How does a small protein grip a surface where long, positively charged side chains surround a patch of oily ones? That was the problem posed by this site on a bacterial ABM domain-containing protein, where helices rich in arginine and lysine border strands bearing methionine, leucine and isoleucine. The binder was a nanobody, numbered here sequentially along its chain. All structures and binding outcomes came from computer prediction rather than measurement.

Target sequence: MNKGTITEIVEFNIMPGISDEEFIEIVNSLEEGFHKKQKGFIDTELVKGKDRQWIMIQHWESRDSVKESSRLLMREEITNDFRDMIDPKSVRMLILDKIKTWNK

Starting nanobody: QVQLQESGGGLVQAGGSLRLSCAASGNIDDFYYVGWYRQAPGKEREFVAGIVLGRTYYADSVKGRFTISRDNAKNTVYLQMNSLKPEDTAVYYCAAKEFYGTDIYWGQGTQVTVSS

Folding the sequences together gives this model.
Amino acid sequence: MNKGTITEIVEFNIMPGISDEEFIEIVNSLEEGFHKKQKGFIDTELVKGKDRQWIMIQHWESRDSVKESSRLLMREEITNDFRDMIDPKSVRMLILDKIKTWNK
Amino acid sequence: QVQLQESGGGLVQAGGSLRLSCAASGNIDDFYYVGWYRQAPGKEREFVAGIVLGRTYYADSVKGRFTISRDNAKNTVYLQMNSLKPEDTAVYYCAAKEFYGTDIYWGQGTQVTVSS
């Protein structure tokens, strides 16, 4: 069902000069050290677009979980390396209600 | 609807300082981006300083002189402007982007005039 399940989409460019492999390693550290420990966190899908564009698609049990995690992400030391790799001018975020899923 | 209101502008001598404030009517925690822009007469609005995902960034022309900060308890964003120059003269606007939308919210602006 869809009661409270939340999709978070974060679009951004990584800073110039960072390789895909280098960024993926930092995201792995972020996921293992930060997101997996957040109350209500479900999962993260990391996808890449053109050039330096990346998107993180995350699922959460509630809006409160997303808000609390976002507040901590902005100030926790363990997230610094990830945040330093992001071009701040490129960031767009959406927090959306999950309505329905179709599976094969 | 979110409303932003700037204050703290005025007339100041070159070399002086001003602190601008931007009060939000909604919860500032609902914004992933907050920032300041400025517009001088006859020019396009230009970026000054911003906070996104807890990281500050600045236009080259103000680096080292201006500091952006936010106080979530007071629901307010600040711009500390030091070592002001006549070319900093402009209307300064507060801007914010919500988690739930794609639009930029703008304040009404506050005039900063730096005399030589």

In the starting model, the nanobody's CDR1 loop reached the target's K67, R71, V91 and M93. CDR2 covered the stretch from N80 to V91, and CDR3 lay against R63, S70, M93 and I95. Each trial made substitutions in the incumbent, the best design so far.

Trial 1 combined D29E in CDR1 with F99M and T102Q in CDR3, and the modelled interface improved. The longer glutamate kept its packing on the target's R71 and added a salt bridge, while Q102 reached the target's L94. These gains plausibly outweighed the loss of contact between binder position 99 and I95, and of the hydrogen bond from binder Y100 to R63. All three substitutions were carried forward.

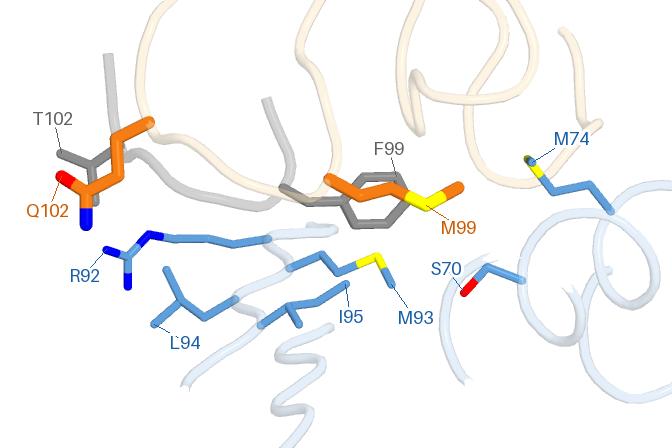
F99M and T102Q near target S70, M93, L94 and I95, with old side chains gray, new ones orange and target residues blue. These views use one predicted model apiece and draw its polar contacts as dashes; some don't hold up in repeat predictions, and the text doesn't count them.

Trial 2, Y32G with L53F, was predicted to bind far worse, and no reliable pose emerged. Y32 had rested on the target's M93, while L53 had touched V91 and made a backbone hydrogen bond to R83. Stripping away one ring or adding the other could have unsettled this hydrophobic region.

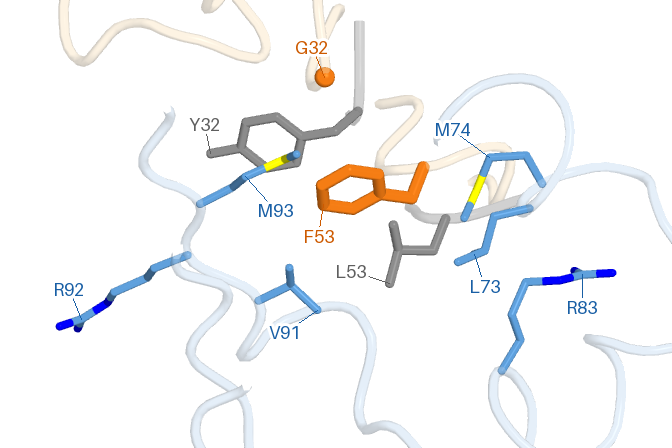
L53F and Y32G near target L73, R83, V91 and M93.

With D30N and Y32Q in trial 3, the modelled interface deteriorated sharply and the binder's placement became uncertain. Asparagine lacks the charge that had paired D30 with the target's K67, and glutamine offers M93 less nonpolar surface than tyrosine.

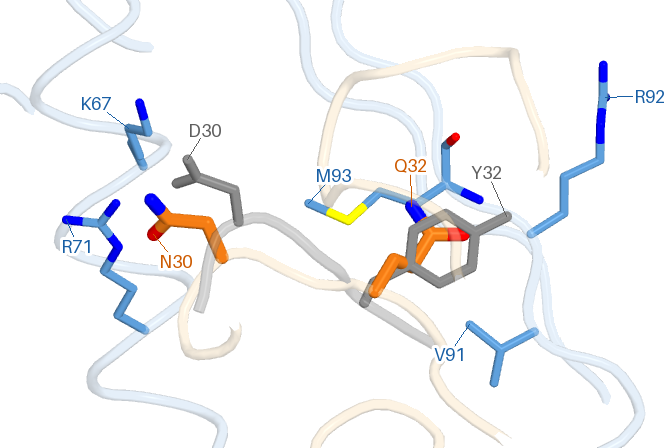
Y32Q and D30N, overlaid on the incumbent's pose, near target K67 and M93.

Trial 4 brought V34S, R55K and Y57F, leaving predicted binding about the same. Lysine only grazed the target's R83 and D84, where arginine had packed on the first and formed a salt bridge with the second. F57 kept tyrosine's contacts with target P88 and K89, and position 34 made no lasting contact. The incumbent stayed.

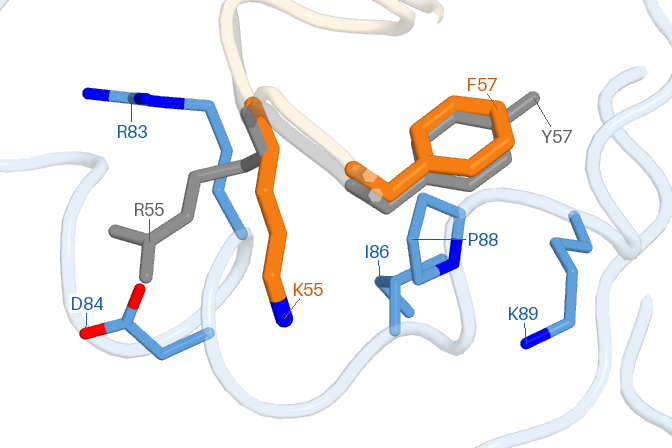
R55K and Y57F near target R83, D84, P88 and K89.

The L53M, Y57I and Y100W variant of trial 5 was predicted to bind worse. M53 still touched the target's V91 but lost the backbone hydrogen bond to R83, a possible cause. I57 and W100 kept their predecessors' partners, and a new salt bridge from binder E29 to target R75 did not rescue the design.

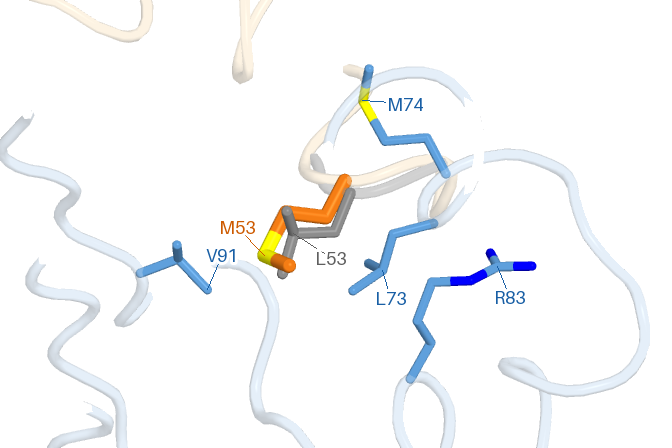
L53M near target L73, M74, R83 and V91.

Trial 6 paired D30S with F31R; predicted binding was far worse, with no dependable pose. Serine could not replace the salt bridge to the target's K67. F31 had only brushed target M74, but arginine there brought positive charge toward an already basic helix.

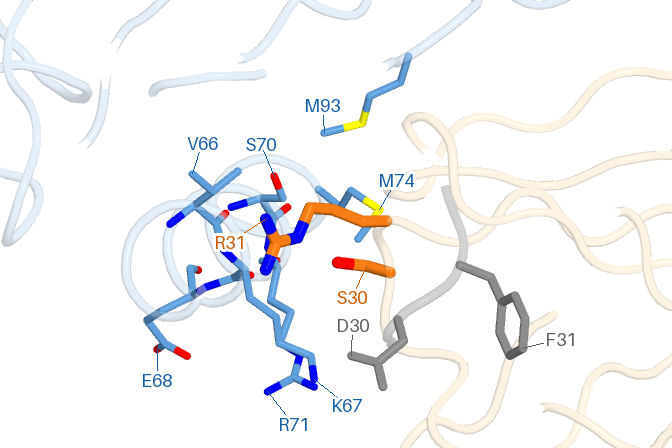
F31R and D30S, overlaid on the incumbent's pose, near target K67, R71 and M74.

D30M, R55D and Y57Q followed in trial 7, and the modelled interface deteriorated badly, leaving the pose unresolved. The acid facing the target's K67 was gone, the partner of target D84 now shared its charge, and the ring on P88 and K89 had become an amide.

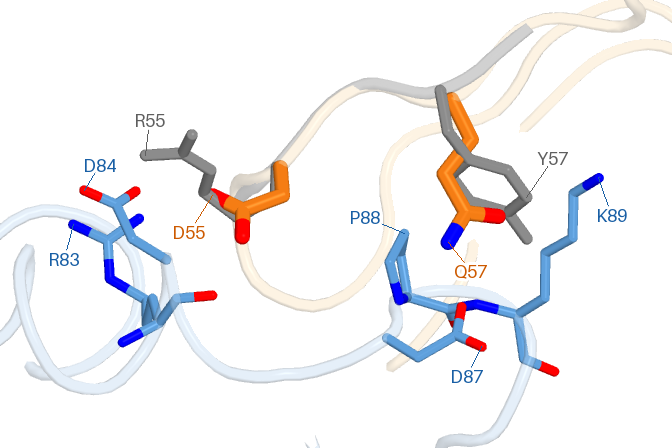
R55D and Y57Q, overlaid on the incumbent's pose, near target R83, D84, P88 and K89.

Trial 8 introduced Y57F, Y100F and G101T and was predicted to bind better. F57 still lay on the target's P88 and K89, and F100 on R63, K67 and I95, suggesting that neither hydroxyl was needed. T101 made no steady contact. Elsewhere, binder L53 gained packing on I86 and R55 on P88, perhaps reflecting a snugger CDR2. This became the incumbent.

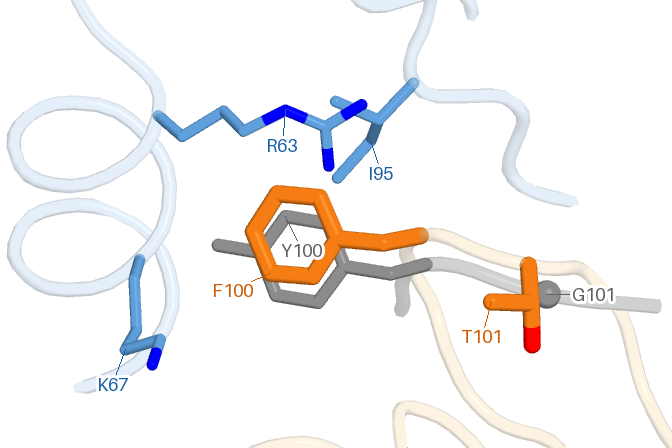
Y100F and G101T near target R63, K67 and I95.

In trial 9, E29R, D30T and F57Y made predicted binding far worse, and the model found no convincing pose. Tyrosine 57 had served in earlier incumbents, so suspicion fell on CDR1, which lost the acids facing the target's R71 and K67 and gained a positive charge.

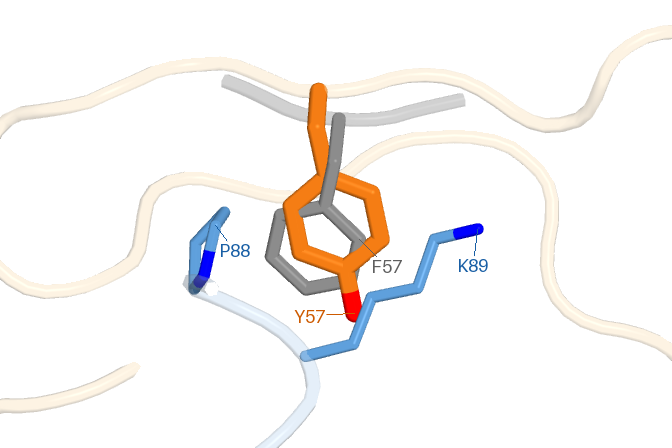
F57Y near target P88 and K89.

Trial 10 tested E29Y and V52I. The modelled interface deteriorated greatly, and its geometry was in doubt. Tyrosine gave up the salt bridge to the target's R71, while isoleucine may have been too large where V52 had nestled against target P88 and V91.

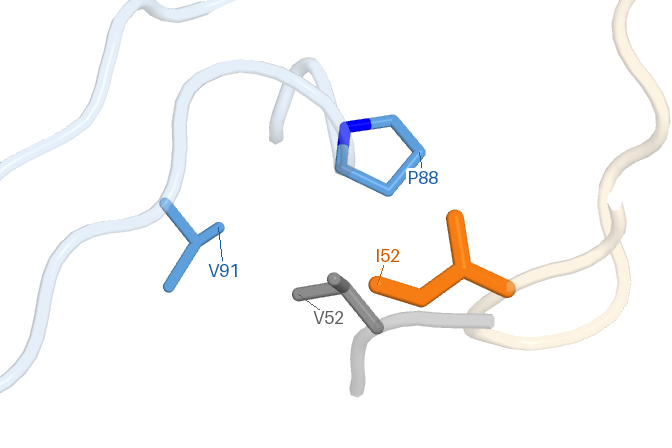
V52I near target P88 and V91.

D30F, G54W and R55S, in trial 11, were predicted to bind far worse, without a trustworthy pose. The salt bridges to the target's K67 and D84 both lost their binder partners. Tryptophan also added bulk where glycine had skimmed target M74 and R83.

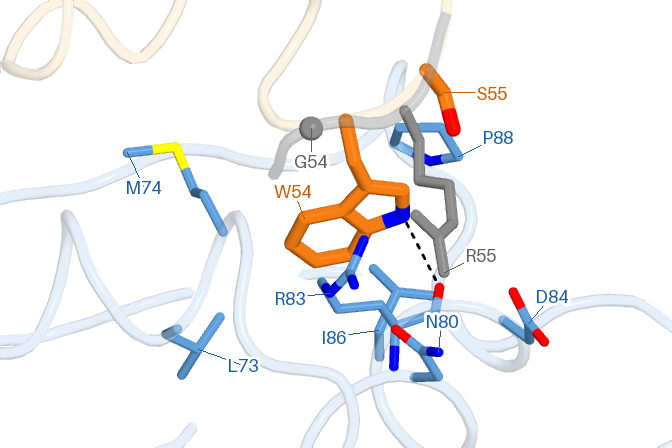
R55S and G54W near target M74, N80, R83 and D84.

Trial 12 combined R55K, K97I and E98D, and predicted binding hardly changed. Lysine gave up arginine's bonds to the target's N80 and D84, while positions 97 and 98 had no steady contacts. Binder Y32 gained packing on R92, but L53 left I86 and Q102 lost a hydrogen bond to the M93 backbone. The contacts did not explain why these losses cost so little, and the incumbent remained.

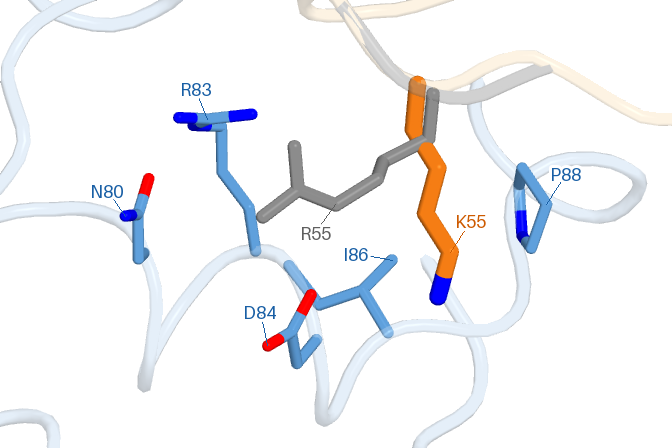
R55K near target N80, R83, D84 and P88.

With V34M and T56G in trial 13, the modelled interface improved. M34 made no steady contact and G56 only brushed the target's P88, so direct contacts offered little explanation. Glycine may have eased the CDR2 turn, or methionine may have packed better within the nanobody. Both were kept.

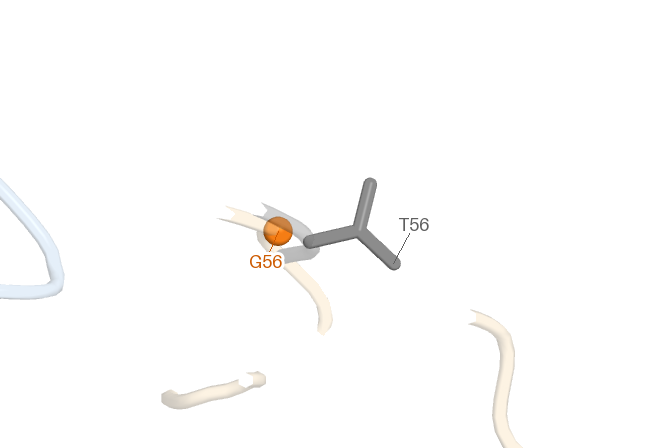
T56G, with no target residue close enough to be drawn.

Trial 14 made D30I, L53N and G56D, and was predicted to bind far worse, with no settled pose. Besides removing the charge paired with the target's K67, it put a polar amide where leucine had packed on R83 and I86, and replaced the flexible glycine.

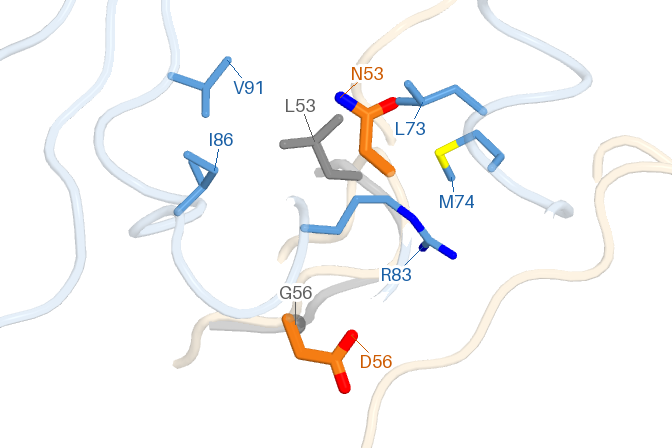
L53N and G56D, overlaid on the incumbent's pose, near target L73, R83, I86 and V91.

For Y32R and L53F in trial 15, the modelled interface deteriorated steeply. Yet R32 formed a salt bridge to the target's E8 and a hydrogen bond to S70, and F53 spread across V10, L73, R83, V91 and M93. Binder M99 lost its contact with S70. Burying a charge beside M93, or crowding from the ring, may have cost more than the new contacts returned.

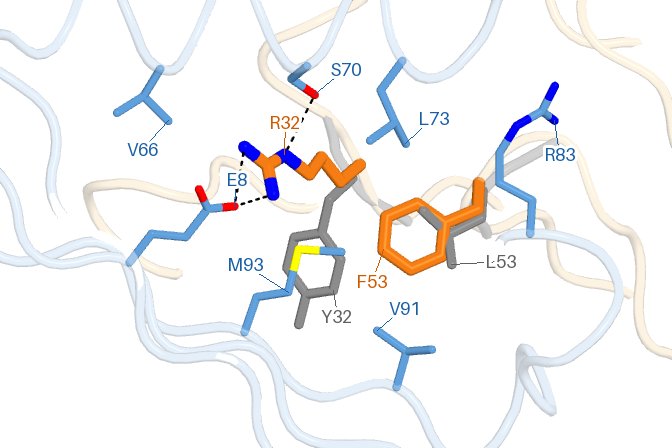
L53F and Y32R near target E8, S70, L73, V91 and M93.

Trial 16 restored starting residues through E29D, F100Y and Q102T, and predicted binding was far worse. D29 scarcely reached the target's R71, Y100 only grazed R63 and I95, and T102 no longer packed on L94. Binder M99 picked up M93, but the result suggested that the replaced residues mattered as a group.

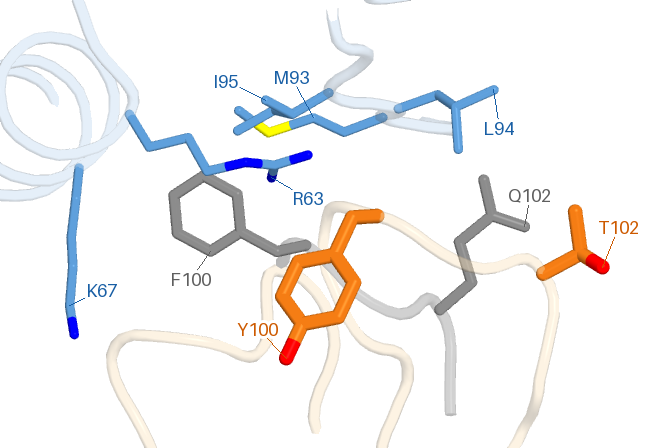
F100Y and Q102T near target R63, K67, L94 and I95.

L53F and G56A, in trial 17, were predicted to bind worse. F53 kept the backbone hydrogen bond to the target's R83 but traded I86 for L73, V91 and M93, and binder E29 regained its salt bridge to R71. A56, like glycine, just brushed P88. The contacts gave no clear cause, though the ring may have fitted poorly or alanine stiffened the turn.

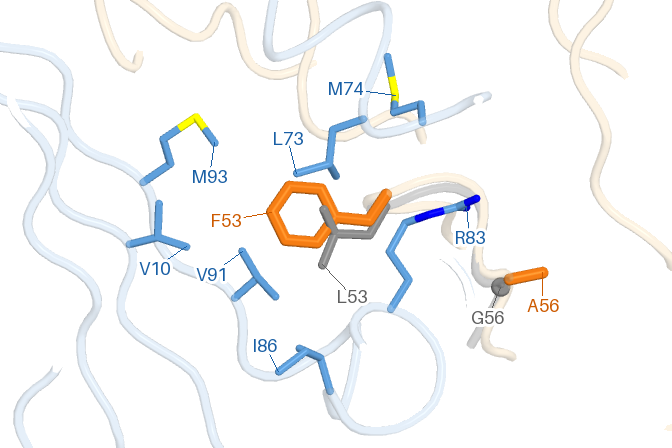
L53F and G56A near target L73, R83, I86, V91 and M93.

The best design overall came from trial 13 and carried D29E, V34M, T56G, Y57F, F99M, Y100F, G101T and T102Q. It was predicted to bind far better than the starting nanobody, with a confidently modelled interface.

Final nanobody: QVQLQESGGGLVQAGGSLRLSCAASGNIEDFYYMGWYRQAPGKEREFVAGIVLGRGFYADSVKGRFTISRDNAKNTVYLQMNSLKPEDTAVYYCAAKEMFTQDIYWGQGTQVTVSS

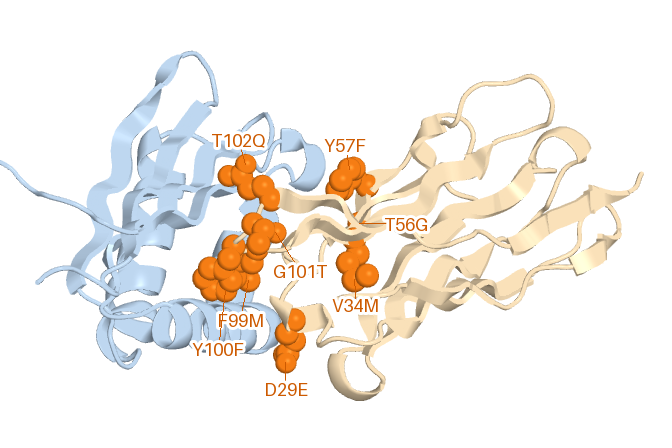
The final complex, with the target pale blue, the binder pale orange and side chains that differ from the start as orange spheres.

Because substitutions always came in groups, the lessons for single positions are inferences. The predictions favor acids facing the target's basic helix, with E29 against R71 and especially D30 against K67: every variant lacking D30 fared far worse. They also favor Y32 on the target's M93, a compact V52 against P88 and V91, and L53 against R83 and I86. Position 55 suits a positive side chain near the target's D84, although lysine was tolerated with little contact.

The favored design completes the interface with glycine at 56, phenylalanine at 57 on the target's P88 and K89, M99 on S70 and I95, F100 on R63, K67 and I95, and Q102 on L94. The predictions argue against adding positive charge to CDR1, removing the ring at 32, or replacing L53, even with a larger residue that touches more of the target.